The target is a VirD4-like protein of the type IV secretory pathway from Mycobacteroides abscessus, or possibly one domain of it. Its site is a mostly helical surface where hydrophobic side chains lie among polar and charged ones.

Target sequence: MTSETPDITAGITDLQSAFSVADTLLSNMTGHDRDDSSYWKAIATIPLAGLLYAVSPAGTGAGIAEARRIAGDREDTAGWLAAADTCNQPLLADALRKLIEYNPRQRASVQLIIQSALQ

The binder is a nanobody, numbered sequentially along its chain, and it starts as: QLQLVESGGGLVQAGGSLRLSCTASGSVLLMGWFRQGPGKEREFVAVINWIGGSTYYVDSVKGRFTISRDNAKNTLYLQMNSLKSEDTAVYYCAAMTAEDLVTPYWGKGTRVTVSS

Predicted complex (target, then binder):
Amino acid sequence: MTSETPDITAGITDLQSAFSVADTLLSNMTGHDRDDSSYWKAIATIPLAGLLYAVSPAGTGAGIAEARRIAGDREDTAGWLAAADTCNQPLLADALRKLIEYNPRQRASVQLIIQSALQ
Amino acid sequence: QLQLVESGGGLVQAGGSLRLSCTASGSVLLMGWFRQGPGKEREFVAVINWIGGSTYYVDSVKGRFTISRDNAKNTLYLQMNSLKSEDTAVYYCAAMTAEDLVTPYWGKGTRVTVSS
């Protein structure tokens, strides 16, 4: 039986699976495994799960490449807001909107972690 | 307004165990524990992702402390084993909701004292 390397978002069908994939990506990060980074990784889990859900088959179906594109454009929040609009999970959609709209000072730190997790 | 109620603090001898609890009055996305020792800044201890259940710990407590949750009771736990004098602190429950991912809600804290 041959195993292809599927899009990691392909198995996302609900909140649990979205968070599971997000946690896997964050746990695989290298070079940033300090005590203070564990807290920021925990905070980053929520918007990362929301983004992954939004591009998964439960959302647009565009896949991990679209998540990377949105996360890589740190100057433009339109992709993040579009992800929130397509996220049919109210808690994740609300969290994505509030993260992008209300707290720009910490947004850069969270976006950097998400970019790193998606590499 | 989210309310967080901690319990379980107390006096314990080194090597002993305590279990802290924190009940949240509403929906949360993250819950965790911070602590502040005498004359020190508040420091991160452990956090659990409320939805997915993933846990994160500061290195100094790994293997000794276990964070867990009971979704039905909306309650966070911290099992603290092999306690050391440097674990003496006021332990604060913290939670983040979808309404604000930057500024956590804080409990009033529960005091843990580890004696020799």

All structures and effects on binding here are computed, so they are plausible guesses and not measurements. Each mutant is made from and compared with the baseline, the best design so far. Mutations are always in the binder, whose variable loops are CDR1, CDR2 and CDR3.

Do Leu29Phe, Ile51Val and Gly52Trp together leave binding better or worse than the baseline?

Result: Far worse, by prediction. In the baseline, Leu29 of CDR1 rests against target Ile46 and Leu91. In CDR2, Ile51 covers target Leu15 and Phe19, and the Gly52 backbone hydrogen-bonds to target Gln16. The mutant cannot be placed reliably. Its new rings may crowd the interface, but no single mutation can be blamed.

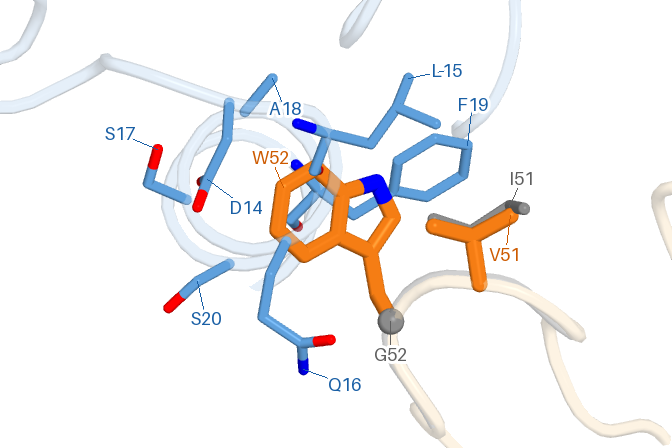
Gly52Trp and Ile51Val overlaid on the baseline pose near target Leu15, Gln16 and Phe19, with old side chains gray, new ones orange and target residues blue. Dashes in these pictures mark polar contacts in a single prediction; the text follows the consensus of the predictions, so the two can differ.

Would the Val47Lys mutant bind more weakly than the baseline, or more strongly?

Result: More weakly, as modelled. Val47, at the base of CDR2, meets target Ala42. The mutant's pose is uncertain, but a long, charged lysine probably suits this small nonpolar contact poorly.

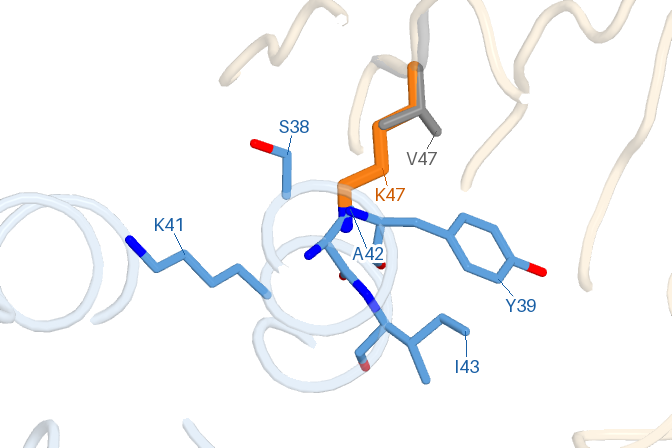
Val47Lys overlaid on the baseline pose near target Tyr39, Lys41 and Ala42.

Would the Gly52Glu mutant outcompete the baseline for the target?

Result: No, it is predicted to lose. Glycine brings its backbone up to target Gln16, whereas glutamate yields no dependable pose. Its length or charge may be hard to accommodate so near the helix.

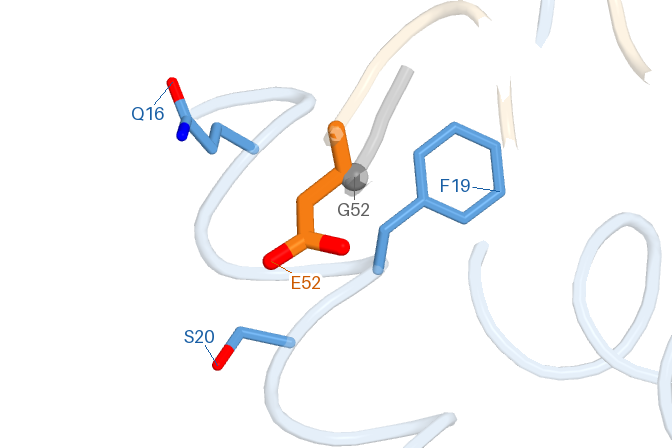
Gly52Glu with target Gln16, Phe19 and Ser20.

Does Asp100Gln leave binding better or worse than the baseline?

Result: Far better, by prediction, and this mutant becomes the baseline. Neither residue at this CDR3 position keeps a consistent contact with the target. Elsewhere, binder Leu101 moves from target Ala95 to Ile43, binder Tyr56 gains target Ser38, and binder Val47 leaves target Ala42. An effect on loop shape is possible, but the contacts do not explain so large a gain.

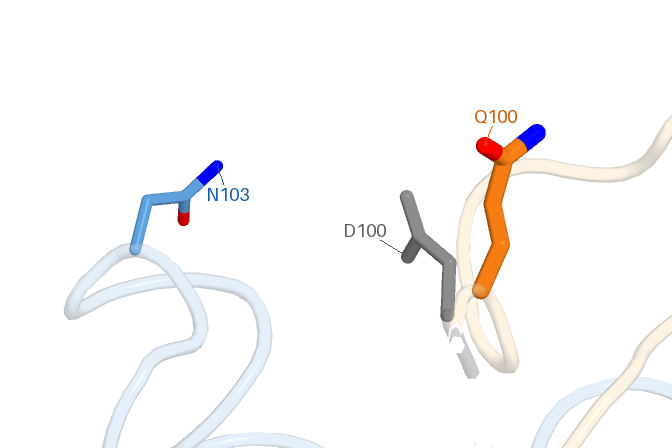
Asp100Gln with target Asn103.

Would the Ser54Gly mutant bind more weakly than the baseline, or more strongly?

Result: Probably neither; predicted binding is roughly equal, and the baseline stays. Ser54 in CDR2 hydrogen-bonds to target Asp23, which glycine only grazes. That bond seems worth little, perhaps because water can replace it.

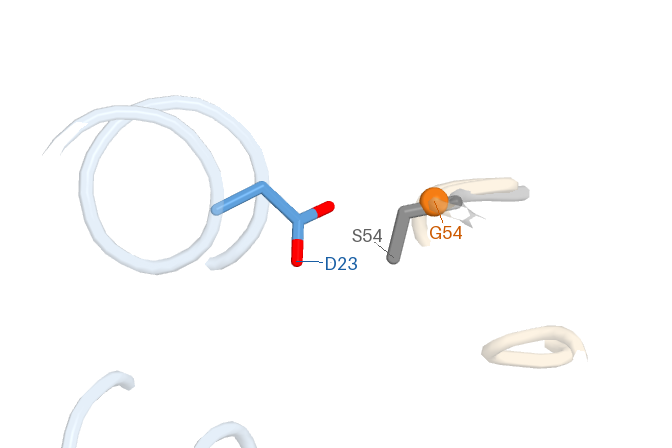
Ser54Gly with target Asp23.

Would the Gly52Ser mutant outcompete the baseline?

Result: Yes, it is expected to, and it becomes the baseline. Gly52 by now only skims target Gln16 and Phe19, while serine settles against Phe19. Binder Ile51 also reaches target Leu91, and binder Glu99 forms a salt bridge with target Lys98. A small, neutral side chain plausibly fills a space that glutamate does not fit.

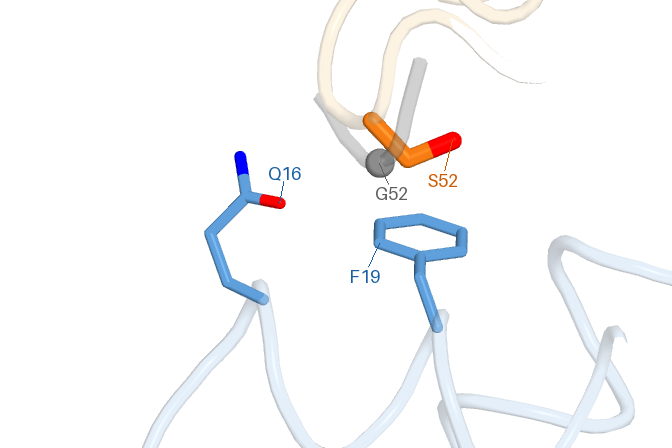
Gly52Ser with target Gln16 and Phe19.

Do Asn49Asp, Met96Leu and Pro104Ile leave binding better or worse than the baseline?

Result: Far worse, as computed. In the baseline, Asn49 of CDR2 lies loosely by target Phe19, Thr45 and Ile46. In CDR3, Met96 leans on target Ile43 and Pro104 brushes target Tyr39. The mutant has no trustworthy pose. Putting a charge beside largely nonpolar residues could be costly, though the other two mutations may matter as much.

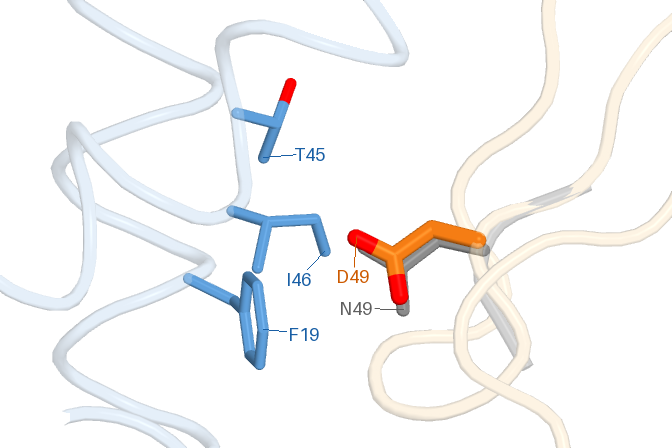
Asn49Asp overlaid on the baseline pose near target Phe19, Thr45 and Ile46.

Would a mutant with Ser54Gly, Val102Tyr and Pro104Phe bind more weakly than the baseline, or more strongly?

Result: More strongly, by prediction, and all three mutations enter the baseline. In CDR3, Val102 touches target Trp40, Tyr102 and Gln106. The tyrosine replacing it lies against target Ile43, Ile46, Pro47, Lys98 and Tyr102, and hydrogen-bonds to the backbone of target Ala95. Binder Phe104 presses on target Tyr39 and Ile43, where proline hardly reaches Tyr39.

Binder Gly54, like the serine it replaces, only grazes target Asp23, which now takes a hydrogen bond from binder Ser52. Binder Leu29 and Ile51 leave target Leu91 and gain target Phe19 and Gln16, respectively. Since Ser54Gly alone is neutral in an earlier baseline, the rings probably supply the gain by covering hydrophobic surface, though their shares cannot be separated.

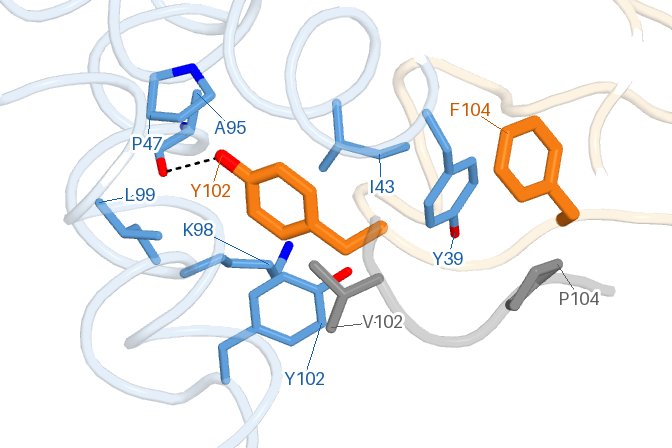
Val102Tyr and Pro104Phe with target Tyr39, Ile43, Pro47, Ala95, Lys98 and Tyr102.

Would the Met96Lys mutant outcompete the baseline?

Result: No, it is predicted to lose by a wide margin. Binder Met96 now sits against target Ile46, while lysine makes only glancing contact with target Ile43 and Ile46. Binder Leu29 loses target Phe19 and Ile46, and binder Tyr102 loses target Ile43. The likely cause is the cost of burying a charge in a hydrophobic patch.

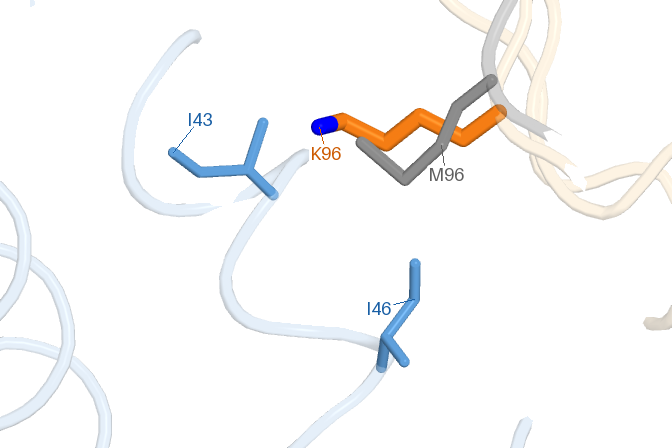
Met96Lys with target Ile43 and Ile46.

Does Leu30Phe leave binding better or worse than the baseline?

Result: Neither; modelled binding looks about equal, so leucine stays. Both side chains reach from CDR1 to target Ile46, and binder Leu29 adds target Leu91 in the mutant. The ring appears to do the same hydrophobic job as leucine.

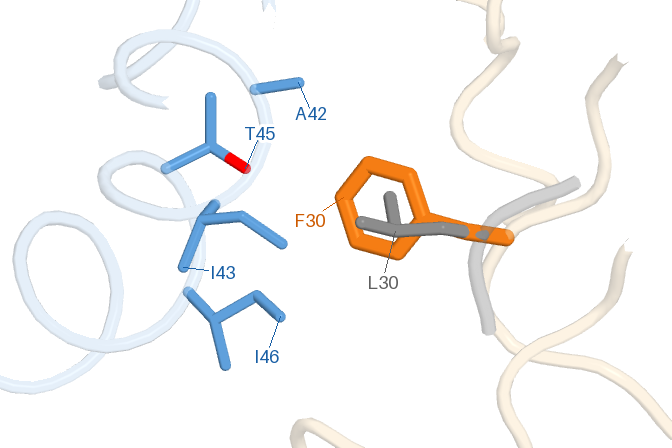
Leu30Phe with target Ala42, Ile43, Thr45 and Ile46.

Would the Gln100Ser mutant bind more weakly than the baseline, or more strongly?

Result: Probably neither; the predictions are roughly equal, and glutamine stays. Neither residue holds a lasting contact with the target, which suggests that glutamine's length and amide are dispensable.

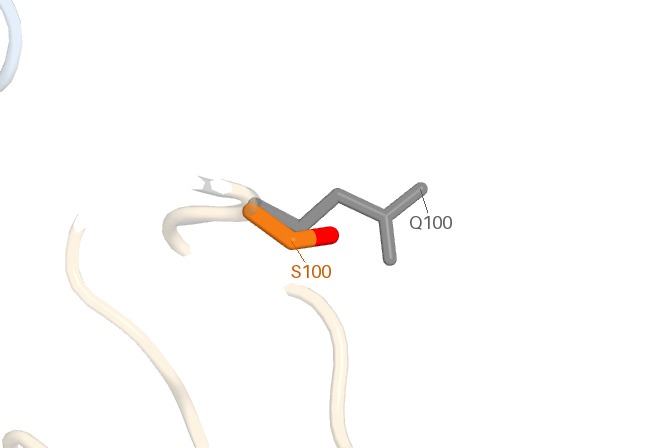
Gln100Ser, with no target residue close enough to draw.

Would a mutant with Asn49Ile, Ile51Ser and Ala98Asp outcompete the baseline?

Result: No, it is expected to lose heavily. Binder Ile49 keeps asparagine's contact with target Phe19 and adds Thr45. However, Ser51 gives up most of isoleucine's hold on target Leu15, Gln16 and Phe19, and Asp98 in CDR3 scarcely meets target Leu91, on which alanine rests. Lost hydrophobic packing plausibly outweighs the added contact, but the individual effects are unknown.

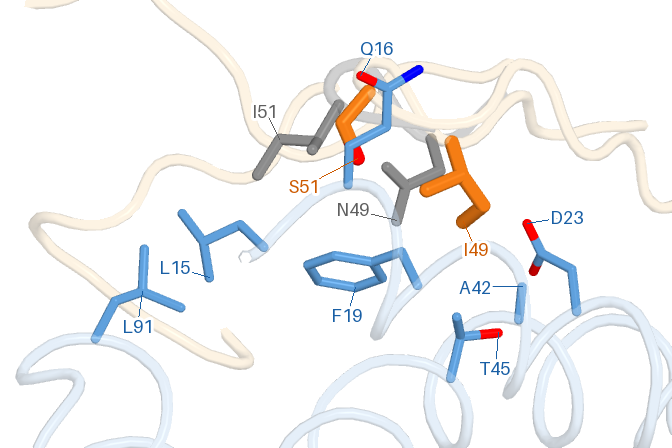
Ile51Ser and Asn49Ile with target Leu15, Gln16, Phe19 and Thr45.

Do Ile51Thr, Leu101Met and Phe104Leu leave binding better or worse than the baseline?

Result: Worse, as modelled. Binder Thr51 keeps isoleucine's partners but offers them a more polar surface. In CDR3, Met101 touches target Leu91 and Ala95 in place of Asp94 and Ala95, and Leu104 retains target Tyr39 but loses Ile43. Reduced nonpolar coverage at 51 or 104 may be responsible, though neither is tested alone.

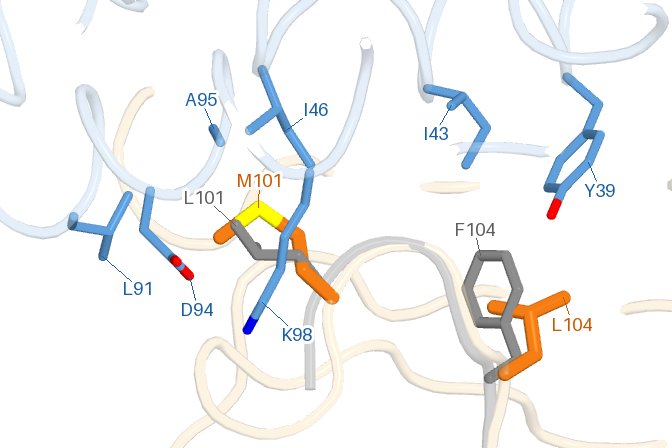
Leu101Met and Phe104Leu with target Tyr39, Ile43, Leu91, Asp94 and Ala95.

Would the Gln100Glu mutant bind more weakly than the baseline, or more strongly?

Result: Probably neither; computed binding is about level, and glutamine stays. Glutamate likewise finds no stable partner on the target. Because it restores a negative charge without evident cost, charge removal alone is unlikely to explain Asp100Gln. Something particular to aspartate, perhaps its influence on the loop backbone, fits better.

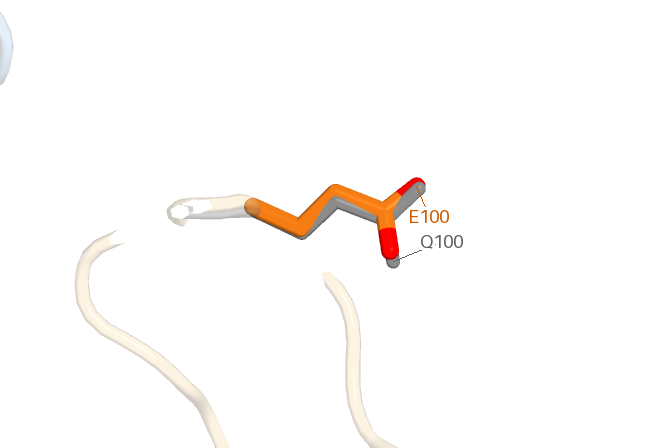
Gln100Glu, with no target residue near enough to show.

Would the Leu30Thr mutant outcompete the baseline?

Result: No, it is predicted to lose. Leucine lies against target Ile46, which the shorter, more polar threonine hardly reaches. Binder Tyr56 also loses target Thr45, and binder Glu43 comes near the like-charged target Asp35. With phenylalanine tolerated, position 30 seems to need a sizeable hydrophobic side chain.

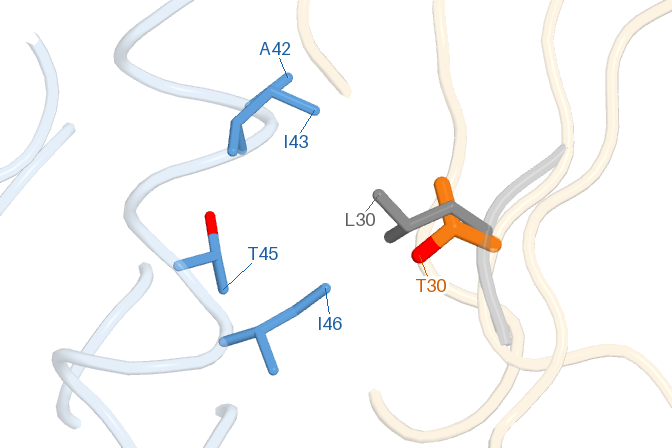
Leu30Thr with target Ala42, Ile43, Thr45 and Ile46.

Do Gly54Asp, Leu101Phe and Tyr102His leave binding better or worse than the baseline?

Result: Far worse, by prediction, and the pose changes. Binder His102 abandons tyrosine's place around target Ile43, Ile46 and Pro47 for target Ser20 and Asp23. Binder Phe101 meets target Lys41, Ala42 and Thr45 instead of Asp94 and Ala95, and binder Asp54 hydrogen-bonds to target Tyr102. Repulsion between Asp54 and target Asp23, or loss of the tyrosine's packing, could disfavor the original pose.

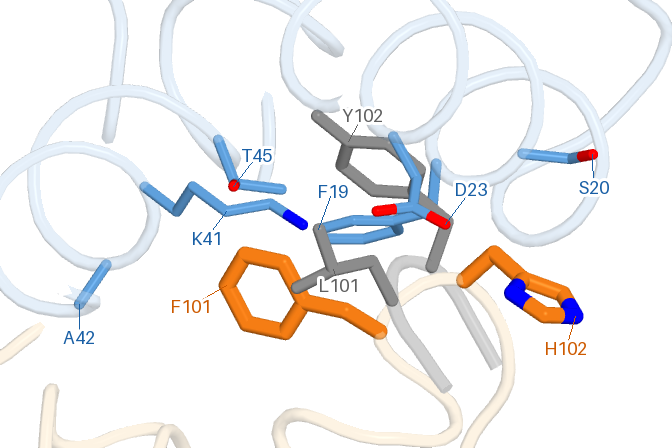
Tyr102His and Leu101Phe near target Ser20, Asp23, Lys41, Ala42 and Thr45, with the baseline binder overlaid on the mutant's pose.

Would the Leu29Ile mutant bind more weakly than the baseline, or more strongly?

Result: Probably neither; expected binding is roughly equal, and leucine stays. Binder Leu29 contacts target Phe19 and Ile46, while isoleucine only brushes target Ile46 and Leu91. The contacts do not explain why this looser fit costs so little.

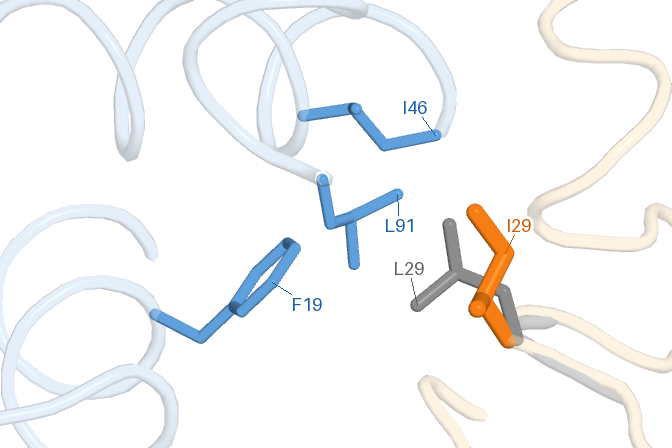
Leu29Ile with target Phe19, Ile46 and Leu91.

The best design overall carries Gly52Ser, Ser54Gly, Asp100Gln, Val102Tyr and Pro104Phe. It is predicted to bind far better than the start, with a confidently modelled interface.

Final sequence: QLQLVESGGGLVQAGGSLRLSCTASGSVLLMGWFRQGPGKEREFVAVINWISGGTYYVDSVKGRFTISRDNAKNTLYLQMNSLKSEDTAVYYCAAMTAEQLYTFYWGKGTRVTVSS

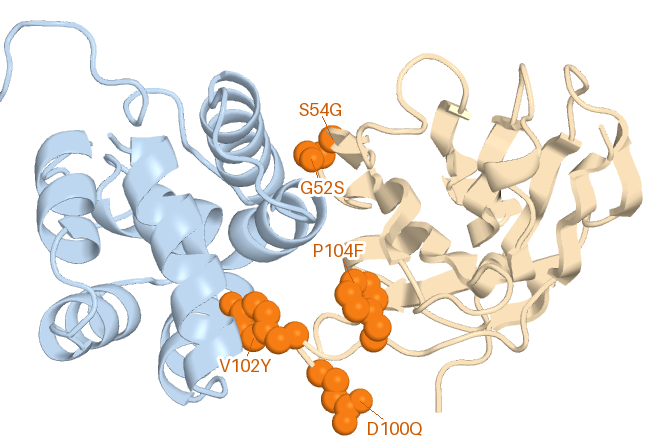
The whole final complex, with the target pale blue, the binder pale orange and side chains that differ from the start as orange spheres.

The predictions favor a binder that covers target Phe19, Tyr39, Ile43 and Ile46 with nonpolar side chains. On the binder, that means a sizeable hydrophobic residue at 30, methionine at 96, probably isoleucine at 51, and the aromatic pair Tyr102 and Phe104. Framework residues Phe34 and Phe44 also cover target Tyr39. Serine is favored at binder position 52, where it meets target Phe19 and joins binder Tyr56 in hydrogen-bonding to target Asp23.

The binder has more freedom at 29 (leucine or isoleucine), 54 (serine or glycine) and 100 (glutamine, serine or glutamate). The predictions disfavor lysine at 47 or 96, glutamate at 52, threonine at 30 and aspartate at 100. Aspartate at 49, 54 or 98, tryptophan at 52 and smaller residues at 51 also deserve caution, although that evidence comes only from combined mutations.